The binder covers a patch of the target where a helix lies beside an exposed strand, with a short turn joining them and a loop leading into the helix. The target is an FMN-binding domain-containing protein from the FCB group of bacteria, and the binder is a nanobody.

Target sequence: MTLALAVLLLTAQNPAAPPAKLVASIARLFGPGTRVDTLRVDTASVLRVSRADSLLGFAAVGNVLGKDQPITFLVAIDPADRLKDVDILVYREPYGGEVAYEPWRRQFRGKSAGDSLRVGKEIRSISGATISVHAVTRGVRRMLSDLTAWHQSGAIR

Starting nanobody: EVQLVESGGGLVRAGGSLRLSCAASLRTSPSTRIMMGWFRQDPGKEREFVAAISLSSGKTSYPDSVKGRFTISKDNARNAVYLQMNNLKPEDTAVYYCAVVLKDLAKQRFYFYWGQGTQVTVSS

Predicted starting complex, target first:
């Protein structure tokens, strides 16, 4: 079994993300020398990231509909259930791809499930990318809520 | 532990070529699969995927920005990979990091490491 198969299993319940992009995102967000374990919760897969047996956080891949095509994204949380970052793994439309740029994504850092996470409140929009901004923000809010609930209930630990 | 030794960076004129090398010092089991590759990063930007190759299958992966210009190859005996970079452009200027992903098939687990980086500068 190859690394490509393992990454495909991580995306089996979502539209495909290229294996290298998923690995690159995890590596960027959590750094080197990390171990990643795949956990199953209901129909979802959650990545547990650790270093030297210390938990660094969790990550999951999600999809939301933009204007006409799915946007594939990753949400990562730290052990305190705060967003470490959001990453756009696949963007499939000619417009609105600015949601992938770090200046917009960094607005999510440090937020928790208790925050509103709404466009026009905590999250600024992008001119020319409004549909994608709303879609990604909603997707991030839902996944942060799910990851938080799973972690707090012990379904992931 | 994993140690990565990178080499081959430098200054080159636009249109030129460079070949990067990376060797990994690895301790692995028979159930471990290895993917190696390259990332790059400009100051103030996020690290960008450049190329990857599976040491077991030889399957390669590239983003569109370098496809057709960059070629990754492997030497399994040395746990090494090489990045041939042709038709270099000023936007290829970055620190290039060798990376390794170890997949433990028995445990459905992977580990990620990268090196210290080597500077590539492409002048116009």
């Amino acid at each position: 079994m190859t690394l490509a198969l393992a990454v495909l299993l991580l995306t089996a319940q979502n539209p495909a993300a290229p294996p290298a992009k998923l690995v690159a995102s995890i590596a960027r967000l959590f750094g080197p020398g990390t171990r990643v374990d795949t956990l199953r919760v209901d129909t979802a897969s959650v990545l547990r990231v650790s270093r030297a047996d210390s938990l660094l956080g969790f990550a999951a891949v999600g999809n939301v509909l933009g204007k006409d095509q799915p946007i594939t994204f990753l949400v990562a949380i730290d052990p305190a259930d705060r967003l470490k970052d959001v990453d756009i793994l696949v963007y499939r439309e000619p417009y609105g791809g600015e949601v992938a740029y770090e200046p917009w994504r960094r607005q999510f850092r440090g937020k928790s499930a208790g925050d509103s996470l709404r466009v026009g409140k905590e999250i600024r929009s992008i001119s020319g990318a409004t549909i994608s901004v709303h879609a990604v923000t909603r997707g991030v809010r839902r996944m942060l809520s799910d990851l938080t609930a799973w972690h707090q209930s012990g379904a992931i630990r | 532990e994993v140690q990565l030794v990178e080499s081959g960076g430098g200054l080159v004129r636009a249109g030129g070529s460079l070949r990067l090398s990376c060797a990994a010092s690895l301790r692995t089991s028979p159930s471990t699969r290895i993917m190696m590759g390259w990332f790059r990063q400009d100051p103030g930007k996020e690290r960008e995927f450049v190329a990857a190759i599976s040491l077991s299958s030889g399957k390669t992966s590239y983003p569109d920005s370098v496809k057709g210009r960059f070629t990754i190859s492997k030497d399994n005996a040395r746990n090494a990979v090489y990045l041939q970079m042709n038709n270099l452009k000023p936007e290829d200027t970055a620190v290039y990091y060798c990376a390794v992903v170890l997949k433990d098939l028995a445990k459905q687990r992977f580990y990620f490491y990268w090196g210290q980086g080597t500077q590539v500068t492409v002048s116009s």

Nothing here was measured at the bench: the structures, and the effect of each change on binding, are computed predictions. Residues are numbered sequentially along each chain, not by an antibody scheme. Each step made one change to the reference, meaning the best design up to that point.

## Step 1: position 112

Phenylalanine 112, in the binder's CDR3 loop, was changed to glycine. Its ring had rested on Val23 and Ala27 of the target helix, while its backbone hydrogen-bonded to the backbone of target Gly33 and Thr34. The change was predicted to impair binding severely, and the starting design remained the reference. The variant could not be placed reliably on the target. Glycine removes the ring and loosens the main chain, so both kinds of contact may have suffered.

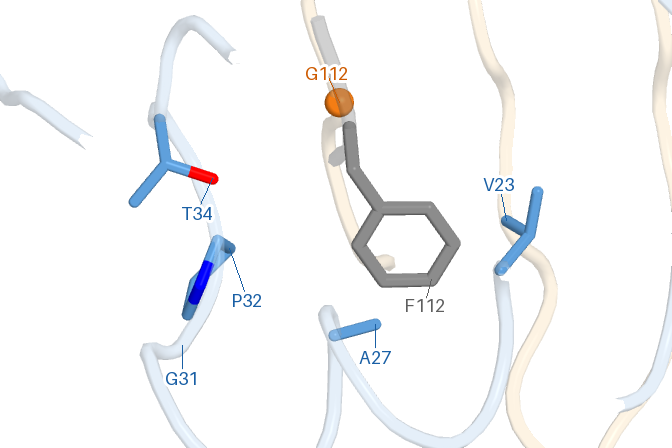
Phenylalanine 112 to glycine, overlaid on the earlier pose, with the old side chain in gray, the new residue in orange and target residues, including Val23, Ala27 and Thr34, in blue. Each close-up shows one of several predicted models, with close polar atoms joined by dashes; some don't hold up in repeat predictions, and the text doesn't count them.

## Step 2: position 111

Binder tyrosine 111, which lay against Arg35 of the target strand, was changed to aspartate. The calculation favored this design, and it became the reference. Asp111 formed a salt bridge with Arg35, suggesting that this arginine is better met by a negative charge than by a ring. The pose also shifted: binder Met35 moved from target Leu3 to Ala20, binder Phe49 reached target Ala24, and binder Glu46 paired with target Arg109. These contacts may have contributed too.

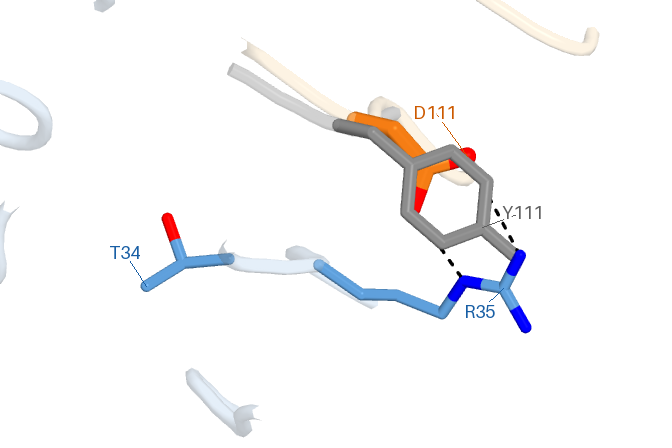
Tyrosine 111 to aspartate, beside target Thr34 and Arg35.

## Step 3: position 110

Binder phenylalanine 110 was changed to isoleucine. It had met target Val36 through both side-chain packing and a hydrogen bond between backbones. The calculation strongly disfavored the change, which was dropped. No dependable pose emerged, so the cause is uncertain, but a side chain that branches close to the backbone may fit poorly against this strand.

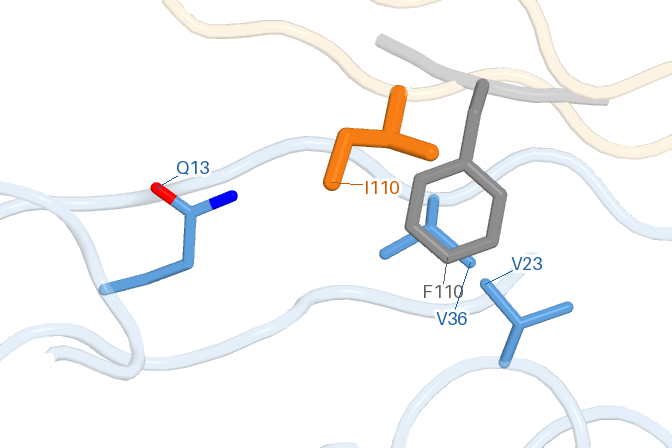
Phenylalanine 110 to isoleucine, with target Gln13, Val23 and Val36.

## Step 4: position 108

Glutamine 108 of CDR3, whose backbone hydrogen-bonded to target Thr38, was changed to glutamate. This was predicted to improve binding and was carried forward with Asp111. Glu108 kept those hydrogen bonds and added a salt bridge to target Arg40, while binder Arg109 settled against target Asp37. Glutamate has nearly the shape of glutamine, so it probably supplied a useful charge without disturbing the backbone pairing.

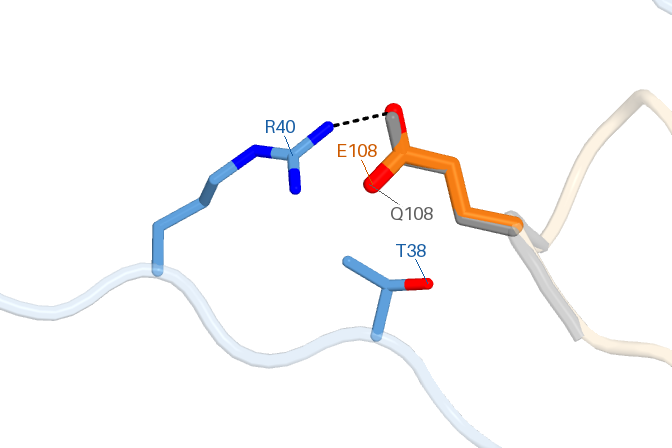
Glutamine 108 to glutamate, near target Thr38 and Arg40.

## Step 5: position 61

In the binder's CDR2, serine 61 was changed to lysine. The serine had only grazed target Ala20. Lysine was predicted to impair binding, so serine stayed. The longer, charged side chain found no lasting partner on the target, and the contacts do not explain the decline.

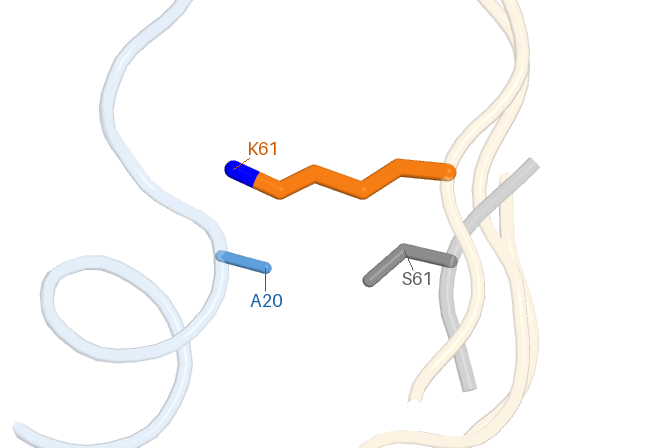
Serine 61 to lysine, with target Ala20.

## Step 6: position 110

Binder phenylalanine 110 was changed to methionine. In the reference, its ring touched both Val23 on the target helix and Val36 on the strand. Methionine was favored by the calculation and joined the reference. It retained the packing and backbone hydrogen bond with Val36, while binder Met35 took up contact with Val23. A few contacts elsewhere lapsed, including that of binder Tyr113 with target Gly33. A flexible, unbranched hydrophobic chain may fit this space more easily than either a rigid ring or isoleucine.

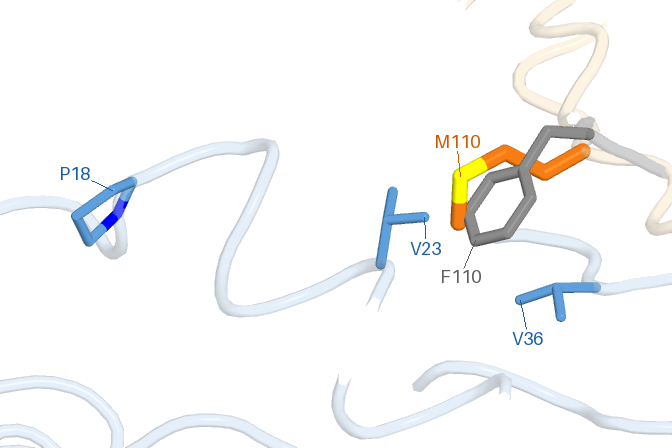
Phenylalanine 110 to methionine, among target Pro18, Val23 and Val36.

## Step 7: position 103

Lysine 103 of CDR3, which by then had no consistent contact with the target, was changed to methionine. Predicted binding improved, and the change was kept. Met103 lay against Pro18 in the loop before the target helix, and binder Met110 now reached the same proline. Replacing an unpaired charge with a nonpolar chain seems to have created a small hydrophobic cluster around the proline ring.

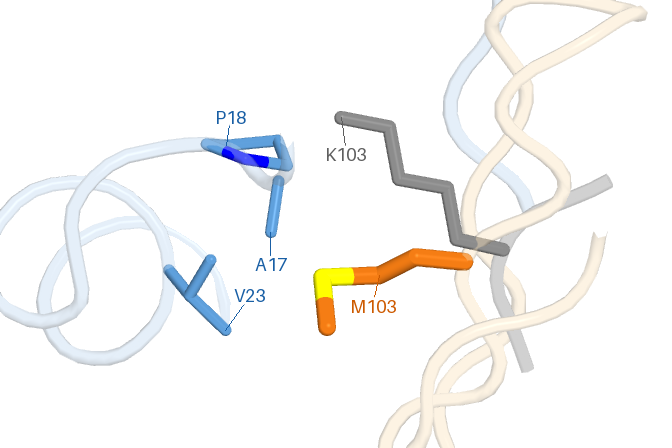
Lysine 103 to methionine, with target Ala17, Pro18 and Val23.

## Step 8: position 111

Binder aspartate 111, the salt-bridge partner of target Arg35, was changed to glutamate. The calculation disfavored the longer acid, and aspartate was retained. Glu111 touched Arg35 without forming the salt bridge, and binder Arg47 lost its hydrogen bond to the backbone of target Arg28. Charge alone appears insufficient here, as the extra methylene probably put the carboxylate out of position.

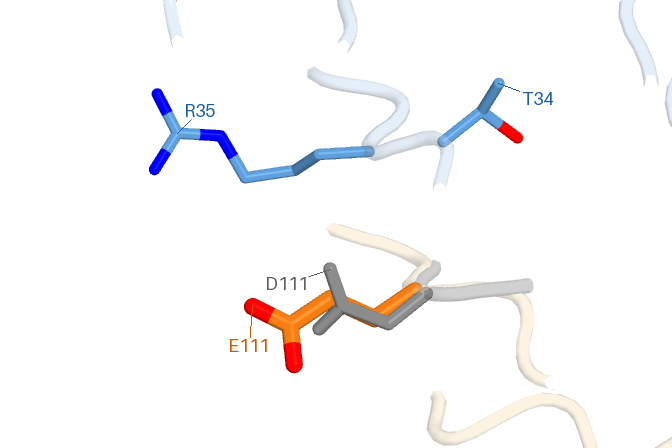
Aspartate 111 to glutamate, beside target Thr34 and Arg35.

## Step 9: position 110

Binder methionine 110, in contact with target Pro18 and Val36, was changed back to phenylalanine. The reversal was predicted to impair binding greatly and was not kept. Phe110 held on to Val36 but did not engage Pro18. The pose shifted, and despite some new framework contacts, binder Met35 came off target Ala20 and binder Phe39 came off target Ala27 and Arg28. The penalty was larger than the gain in step 6, which suggests that methionine mattered more here once Met103 was present.

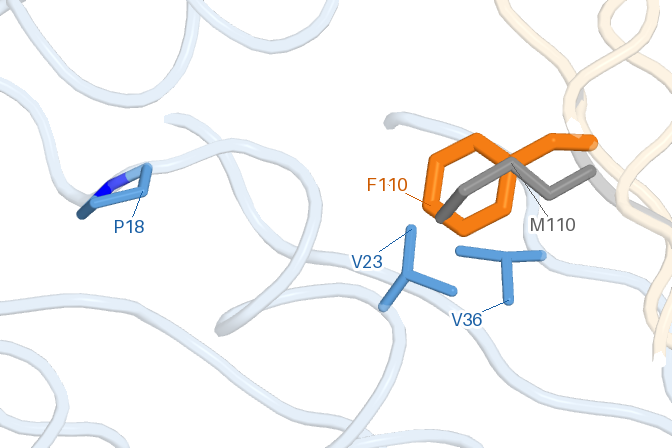
Methionine 110 to phenylalanine, among target Pro18, Val23 and Val36.

## Step 10: position 112

Binder phenylalanine 112 was changed to isoleucine. Its ring now sat between the target's helix and strand, touching Val23, Ile26, Ala27 and Val36. The change was disfavored by the calculation, leaving the reference as it was. Ile112 preserved the backbone hydrogen bonds but packed only against Ile26. It was probably too short to span the groove.

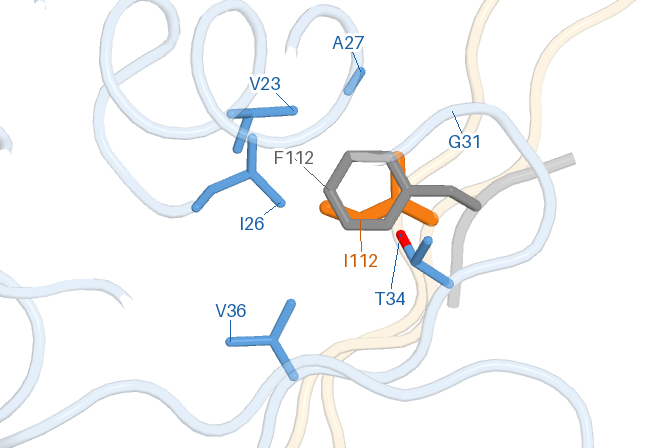
Phenylalanine 112 to isoleucine, with target Val23, Ile26, Ala27 and Val36.

## Step 11: position 35

In the binder's CDR1, methionine 35 was changed to phenylalanine. The methionine had covered Ala20 and Val23 of the target helix. The ring was predicted to impair binding, and Met35 stayed. Phe35 kept both contacts and added target Pro19, but binder Met110 lost its hold on target Pro18. The extra bulk may have disturbed the neighboring methionine cluster, costing more than the new contact gave.

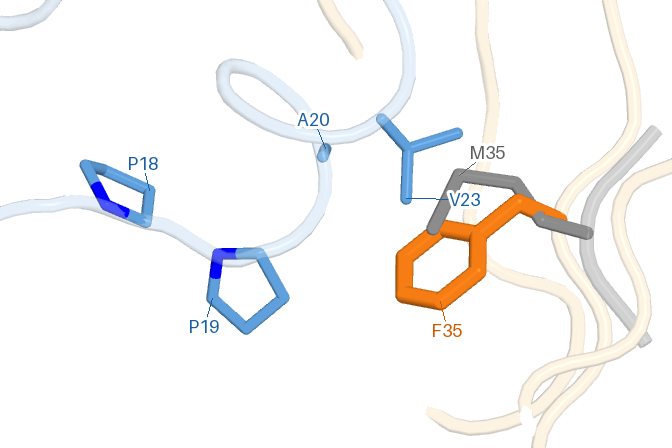
Methionine 35 to phenylalanine, near target Pro18, Pro19, Ala20 and Val23.

## Step 12: position 112

Binder phenylalanine 112, in the groove lined by target Val23, Ile26, Ala27 and Val36, was changed to methionine. The calculation disfavored it, and the reference stood. Met112 kept the helix contacts and backbone hydrogen bonds but missed Val36. The pose shifted, with binder Phe39 and Arg47 both losing contact with target Arg28. As with isoleucine, a nonpolar chain apparently could not replace the breadth of a ring.

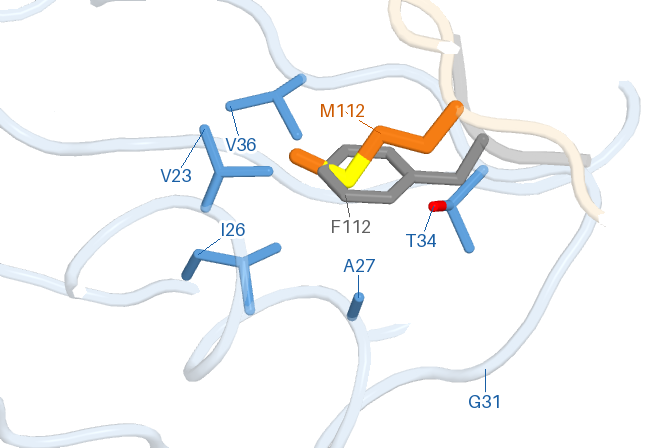
Phenylalanine 112 to methionine, with target Val23, Ile26, Ala27 and Val36.

## Step 13: position 112

Binder phenylalanine 112, with the same contacts on helix and strand, was changed to tyrosine. Predicted binding was essentially unchanged, so phenylalanine remained. Tyr112 reproduced the packing and backbone pairing and added a hydrogen bond to the backbone of target Val23. The ring seems to be what counts, and the new bond may only have repaid the cost of taking a hydroxyl out of water.

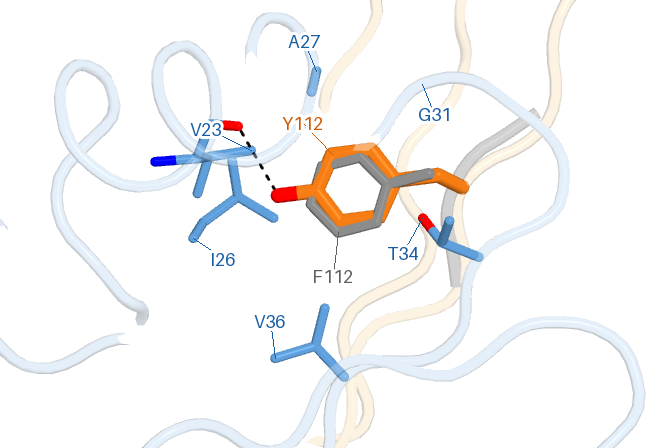
Phenylalanine 112 to tyrosine, with target Val23, Ile26, Ala27 and Val36.

## Step 14: position 110

Binder methionine 110, which bridged target Pro18 and Val36, was changed to asparagine. This was heavily disfavored by the calculation and was discarded. There was no trustworthy pose from which to read contacts. A short polar amide is plausibly a poor match for these nonpolar neighbors.

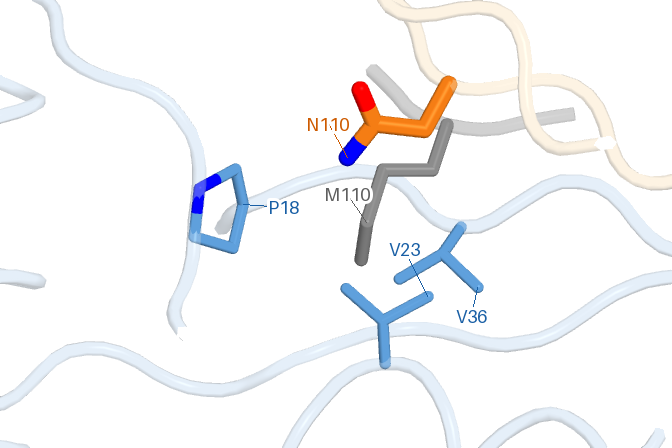
Methionine 110 to asparagine, overlaid on the earlier pose, with target Pro18, Val23 and Val36.

## Step 15: position 113

Binder tyrosine 113, which only brushed target Gly33, was changed to threonine. The calculation showed no clear preference, and tyrosine was left in place. Thr113 made no persistent contact with the target, suggesting that this side chain contributes little to the interface.

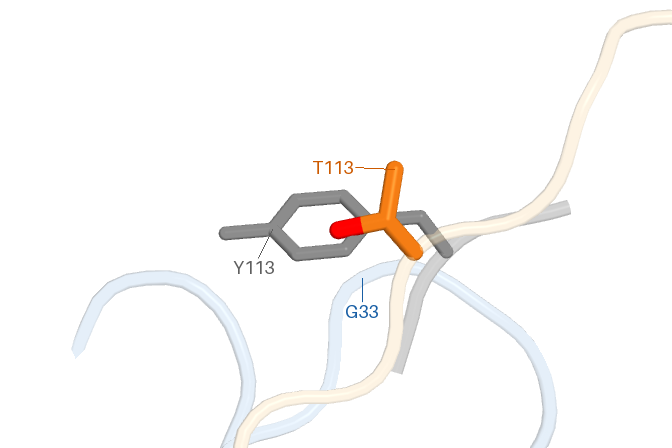
Tyrosine 113 to threonine, near target Gly33.

## The resulting design and the target's preferences

The best design was the reference established in step 7, which was predicted to bind far better than the starting nanobody and had a confidently modelled interface. It carried four changes, all in CDR3: lysine 103 to methionine, glutamine 108 to glutamate, phenylalanine 110 to methionine and tyrosine 111 to aspartate.

Final nanobody: EVQLVESGGGLVRAGGSLRLSCAASLRTSPSTRIMMGWFRQDPGKEREFVAAISLSSGKTSYPDSVKGRFTISKDNARNAVYLQMNNLKPEDTAVYYCAVVLMDLAKERMDFYWGQGTQVTVSS

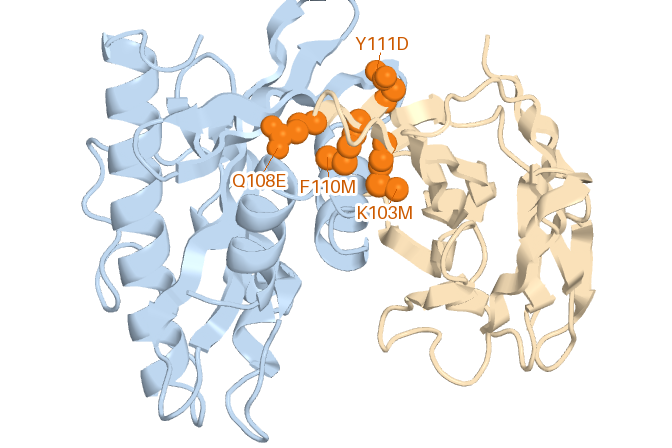
The whole final complex, with the target in pale blue, the binder in pale orange and the side chains that differ from the start as orange spheres.

The predictions favor a CDR3 that pairs with the target strand through the backbones of binder positions 108, 110 and 112, and whose side chains complement the strand's charges. That means glutamate at 108 for target Arg40 and aspartate at 111 for target Arg35. Binder Arg109 paired with target Asp37, though it was never varied. Nor were the framework residues Phe39, Phe49 and Trp114, which covered the target helix and turn.

On the nonpolar side, the predictions favor phenylalanine or tyrosine at binder position 112 to span the groove between helix and strand, and methionines at 103, 110 and 35 to fit around target Pro18, Val36 and Val23. They disfavor glycine or aliphatic chains at 112, a ring, branched chain or polar amide at 110, phenylalanine at 35, the longer acid at 111 and lysine at 61. Position 113 tolerated threonine and appears to leave room for variation.